# Mutating a nanobody against Salmonella YccT

The target is the UPF0319 protein YccT from Salmonella paratyphi A: TTLRLSNEVDLLVLDGKKVSSSLLRGAESIELENGPHQLVFRVEKTIRLPGNEERLYISPPLVISFDTQLISQVNFQLPRLENEREASHFNAAPRLALLDGDAMPIPVKLDILAITSTAKVVDYEIETERYNKSAKRASLPQFATMMADDSTLLSDVSELDTVPPQSQTLTEQRLKYCFRLADPQTRHHFLQWAEKQPPS

The starting nanobody, numbered sequentially rather than by an antibody scheme, is: QVQLVESGGGLVQAGGSLRLSCAASGSTSGIFLMGWYRQAPGKQRELVAAISNDGDTKYGDFVKGRFTISRGNAKNTVYLQMNSLSVEDTAVYYCAAYSFGVEQGADRYWGQGTQVTVSS

All structures and outcomes here are computed predictions, and real binding may differ.

## Glu103 to Gln

Glu103, in the binder's CDR3 loop, only grazes target Arg137. In summary, mutating it to Gln is predicted to be a neutral change.

Gln103 forms a main-chain hydrogen bond with target Leu110 and rests against Arg137, which its backbone also bonds to. These added contacts bring no clear benefit, so the starting design remains the parent.

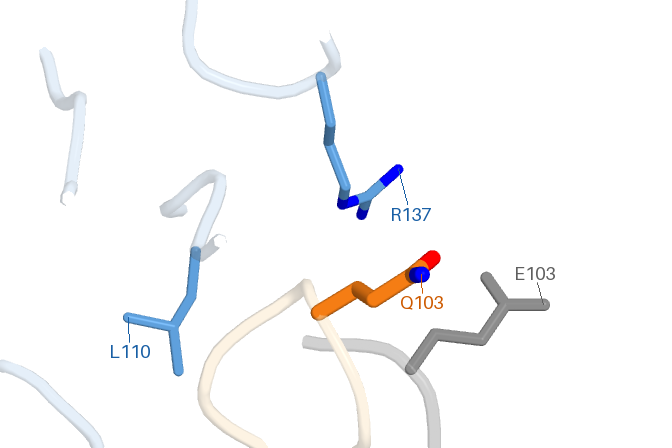
Glu103 to Gln beside target Leu110 and Arg137, with the old side chain gray, the new one orange and target residues blue. Dashes in these pictures mark polar contacts in a single prediction; some don't hold up in repeat predictions, and the text doesn't count them.

## Glu103 to Tyr

The same glutamate, at the edge of target Arg137, now becomes aromatic. According to the model, this mutation appears to compromise binding.

Tyr103 makes the backbone bond to target Leu110 and lies against Leu110, Asp111 and Arg137. The contacts do not explain the loss, and the variant is set aside.

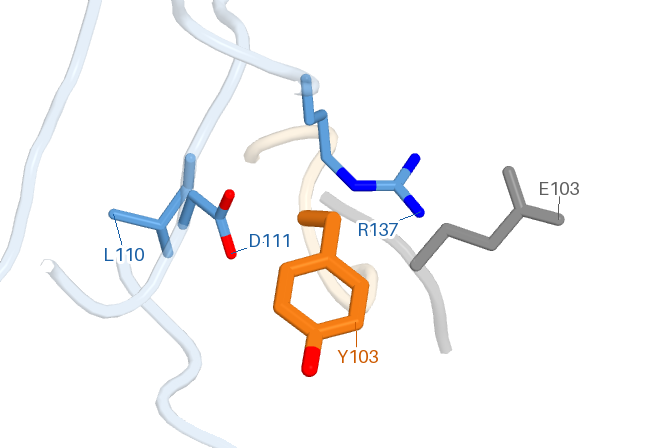
Glu103 to Tyr, with target Leu110, Asp111 and Arg137.

## Tyr98 to Ile, Gly101 to Tyr and Gln104 to Tyr

In CDR3, Tyr98 rests on target Met104 and Pro105, Gly101 brushes target Arg95, and Gln104 skims target Val108 and Arg137. Applied to the parent, the three mutations strongly disfavor predicted binding.

The model cannot place this variant reliably. Removing the ring at 98 or crowding position 101 could be responsible, but this variant cannot separate the causes.

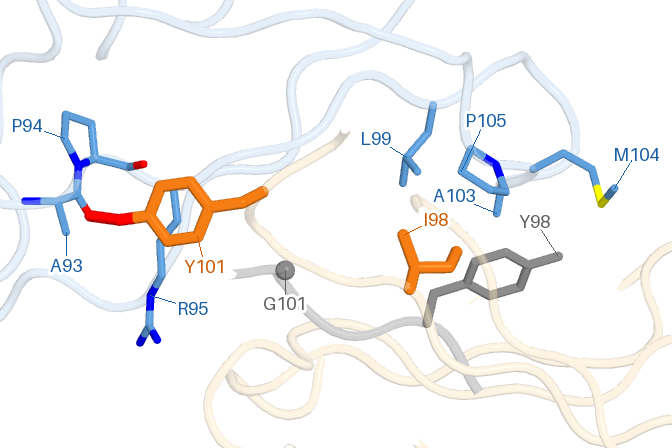
Gly101 to Tyr and Tyr98 to Ile, with target residues including Arg95, Met104 and Pro105.

## Ala106 to Leu

Ala106 in CDR3 sets its methyl group against target Pro105. Carrying Leu here, the binder is expected to attach far less firmly.

No dependable pose emerges. A plausible reading is that the space beside the proline fits a methyl group but not a longer, branched chain.

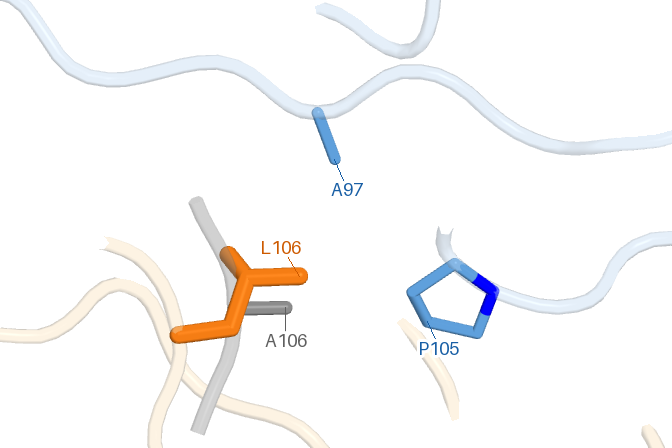
Ala106 to Leu, with target Ala97 and Pro105.

## Gln104 to Tyr

Binder Gln104, in faint contact with target Val108 and Arg137, now changes alone. The predicted result is a neutral change, and the parent stays.

Tyr104 forms a main-chain hydrogen bond with target Val108, while framework Tyr37 loses touch with target Met104 and binder Leu33 gains it. Since this tyrosine is tolerated, the triple variant's trouble probably lies at 98, 101 or both.

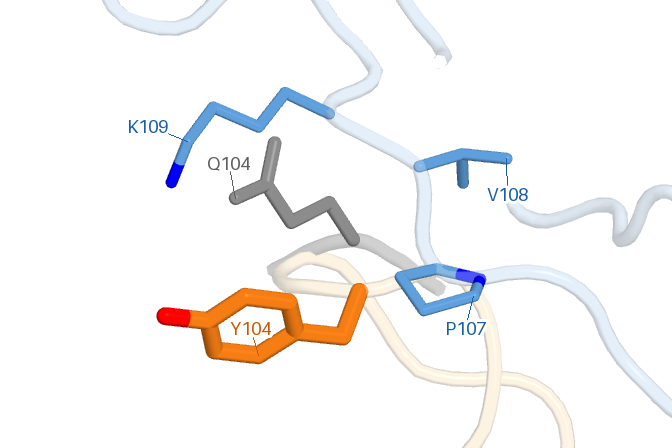
Gln104 to Tyr, with the old binder overlaid on the new pose near target Pro107, Val108 and Lys109.

## Phe100 to Pro

Phe100 in CDR3 lies across target Gln77, Pro79, Arg95 and Leu96. In the prediction, proline here appears to compromise binding.

The bound arrangement becomes uncertain. Proline restricts the backbone and removes its amide hydrogen, so the cause may be loop shape rather than the missing aromatic ring.

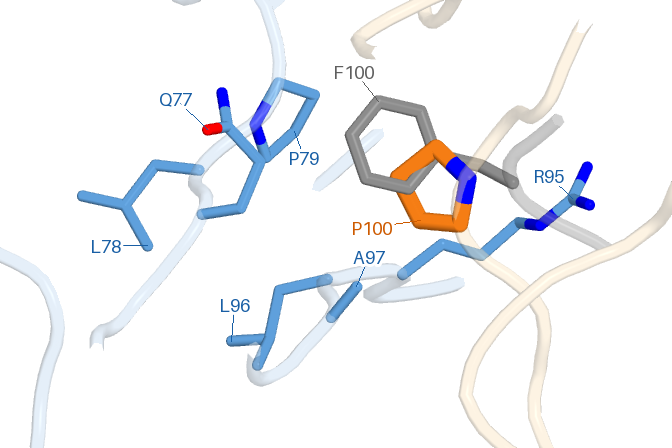
Phe100 to Pro, with target residues including Gln77, Pro79, Arg95 and Leu96.

## Gly101 to Trp

Binder Gly101 makes only glancing contact with target Arg95. Introduced into the parent, Trp strongly disfavors modelled binding.

There is no trustworthy pose to inspect. As with the variant containing Tyr101, the loop may lack room for a side chain or need a backbone shape that glycine adopts most easily.

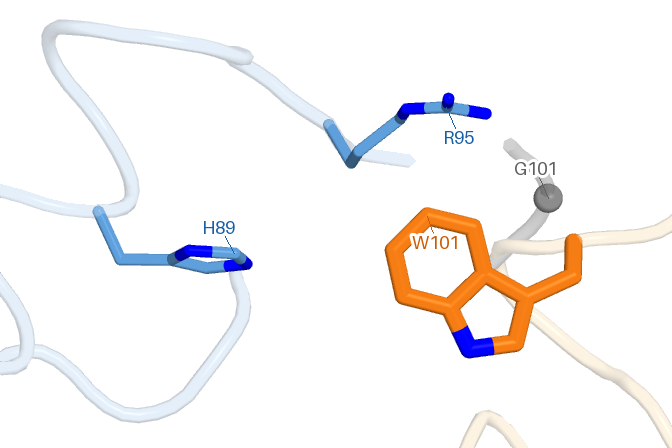
Gly101 to Trp, with target His89 and Arg95.

## Gly30 to Asp, Glu103 to Tyr and Gln104 to Tyr

Gly30 in CDR1 has no consistent partner. Binder Glu103 and Gln104 both graze target Arg137, and Gln104 also skims Val108. Carrying all three mutations, the binder is expected to attach slightly more firmly, and this variant becomes the parent.

Asp30 forms a salt bridge with target Arg95. Tyr103 makes a main-chain bond with target Leu110 and leans on Arg137, while Tyr104 meets target Lys109. Alone, Tyr103 is unfavorable and Tyr104 neutral, so the new charge pair is a tempting explanation, but Asp30 is not tested separately.

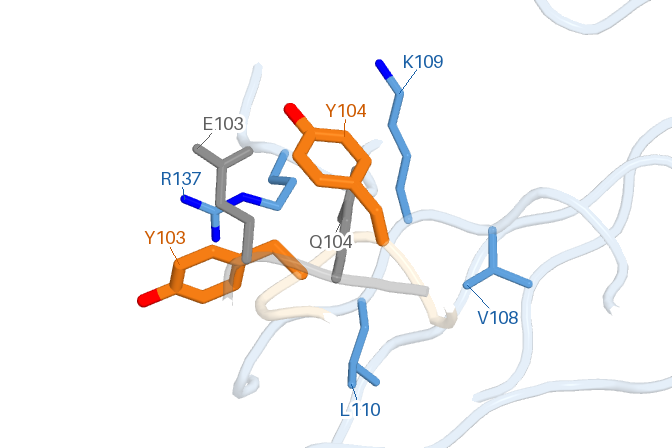
Glu103 to Tyr and Gln104 to Tyr, with target Val108, Lys109, Leu110 and Arg137.

## Val102 to Pro

Val102 in CDR3 just reaches target Arg95. In short, proline here is a large predicted setback.

The model finds no convincing placement. With so little contact to lose, the likelier cause is that proline distorts this stretch of backbone.

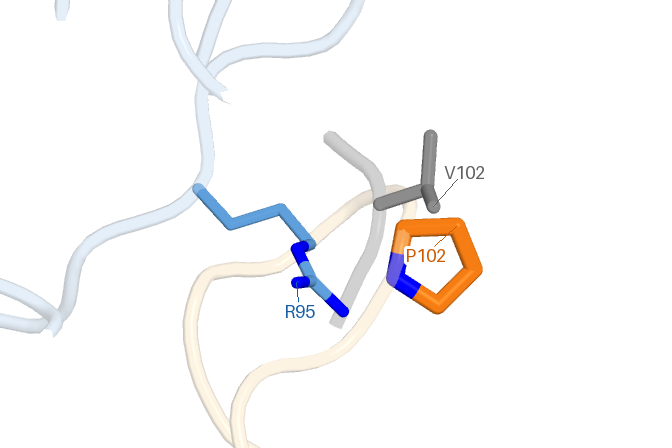
Val102 to Pro, with target Arg95.

## Lys58 to Asn

Lys58 in CDR2 lies against target Asp102 and forms a salt bridge with it. By the model's estimate, the mutation to Asn appears neutral, so Lys stays.

Asn58 still touches that aspartate and hydrogen-bonds to its backbone, suggesting that one polar contact can replace another. Elsewhere, binder Tyr103 gains contacts while Tyr104 loses target Lys109.

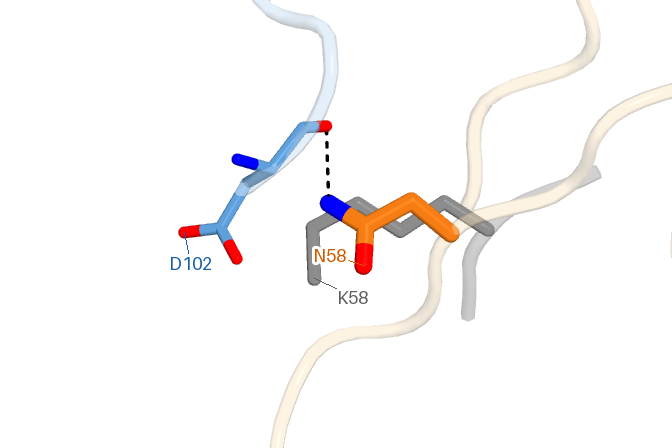
Lys58 to Asn, with target Asp102.

## Phe100 to Thr

In the current parent, Phe100 covers target Gln77 through Pro79 and Arg95 through Ala97. Applied to this parent, Thr favors predicted binding and is carried forward.

Thr100 keeps contact with target Gln77, Arg95 and Leu96, and its backbone hydrogen-bonds to Arg95. Next door, binder Gly101 gains a main-chain bond with target Leu96, and Arg95 switches its salt bridge from binder Asp30 to Asp107. The smaller residue may let CDR3 settle closer without imposing proline's constraints.

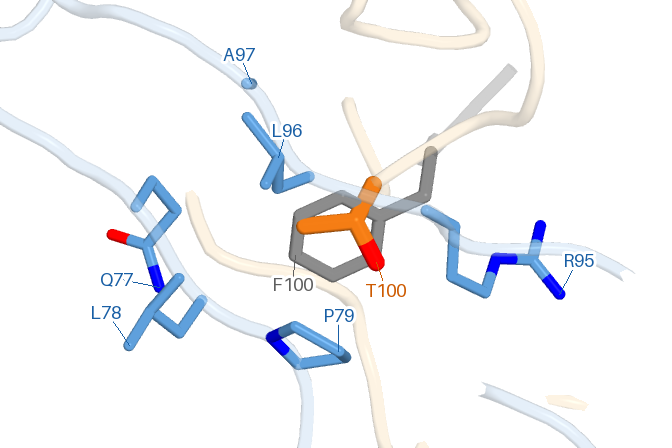
Phe100 to Thr, with target Gln77 through Pro79 and Arg95 through Ala97.

## Gly101 to Glu

Binder Gly101 now pairs its backbone with that of target Leu96. With Glu in its place, the binder is predicted to hold much less firmly.

No reliable complex results, although an acid might seem a good match for nearby target Arg95. Since both Glu and Trp fare badly, the position probably depends on glycine's small size or flexibility.

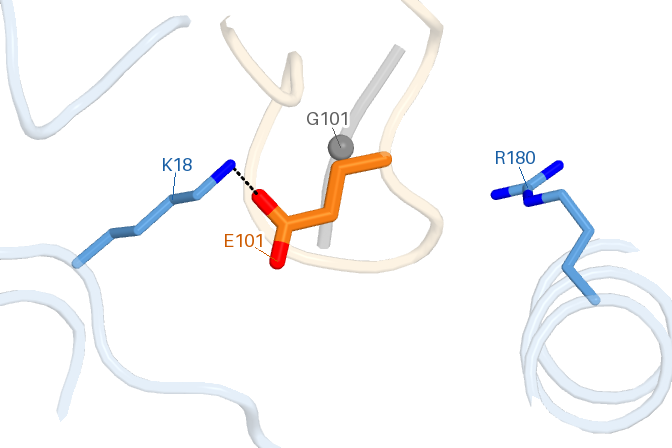
Gly101 to Glu, with the old binder overlaid on the new pose and target Lys18 and Arg180 drawn.

## Lys58 to Arg, Tyr98 to Leu and Tyr103 to Met

Binder Lys58 contacts target Asp102 and Met104, Tyr98 sits on target Pro105, and Tyr103 engages target Leu110 and Arg137. Taken together, these mutations are a large predicted setback.

The pose is too uncertain to interpret, and no single mutation can be blamed. Both variants that replace Tyr98 fare badly, hinting that its ring suits the proline surface, though both carry other mutations.

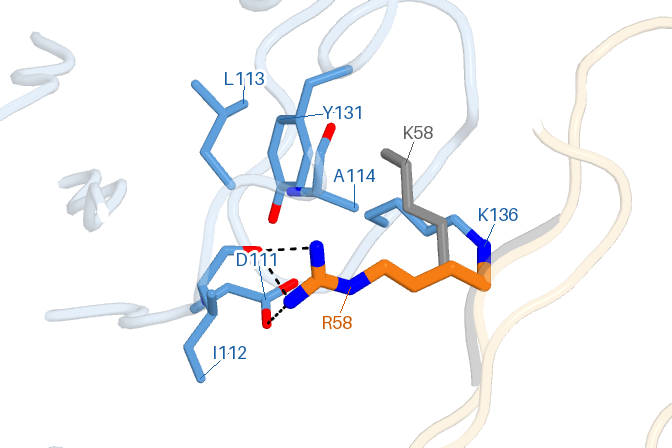
Lys58 to Arg, with the old binder overlaid on the new pose and target residues including Asp111, Tyr131 and Lys136.

## Val102 to Gln

Binder Val102 now rests against target Arg95. According to the prediction, Gln appears to boost binding, and it is kept.

Gln102 contacts target Ala93 instead. A longer, polar side chain may suit this target loop while leaving the backbone freer than proline does, though the contact alone hardly explains the gain.

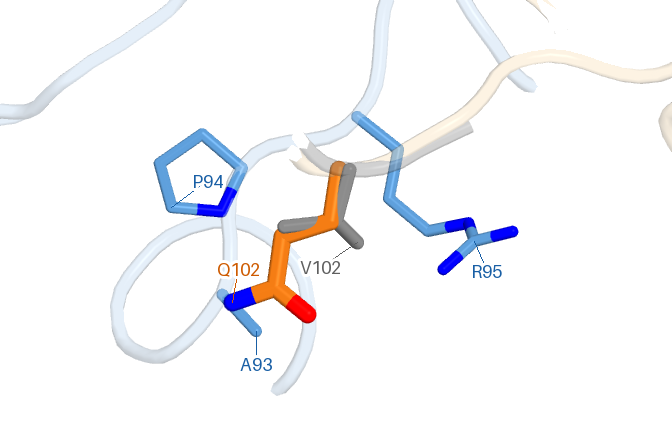
Val102 to Gln, with target Ala93, Pro94 and Arg95.

## The resulting design

The best design combines Gly30 to Asp, Phe100 to Thr, Val102 to Gln, Glu103 to Tyr and Gln104 to Tyr: QVQLVESGGGLVQAGGSLRLSCAASGSTSDIFLMGWYRQAPGKQRELVAAISNDGDTKYGDFVKGRFTISRGNAKNTVYLQMNSLSVEDTAVYYCAAYSTGQYYGADRYWGQGTQVTVSS

It is predicted to bind far better than the starting nanobody, with moderate confidence in the modelled interface.

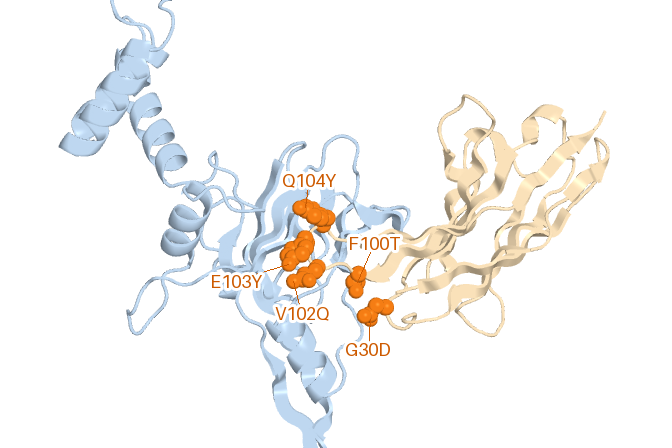
The final complex, with the target pale blue, the binder pale orange and the mutated side chains as orange spheres.

## What YccT wants from a binder

The predictions favor a CDR3 that bonds through its backbone: Thr100 to target Arg95, Gly101 to target Leu96 and Tyr103 to target Leu110. They prefer compact Thr over Phe at 100, glycine at 101 and polar Gln over Val at 102. The tyrosines at 103 and 104 show a slight benefit only as a group with Asp30, which ends up against target Pro79 and bonded to the backbone of Arg80.

Around this core, the modelled interface sets binder Phe32, Tyr98 and small Ala106 against target Pro105, and binder Leu33 against target Met104, suggesting a need for nonpolar surfaces there. Binder Asp107 pairs with target Arg95, and binder Lys58 with target Asp102, although Asn serves about as well at 58.

The predictions argue against proline at binder positions 100 and 102, replacing Gly101, and adding bulk at 106. More tentatively, they favor keeping the aromatic ring at 98.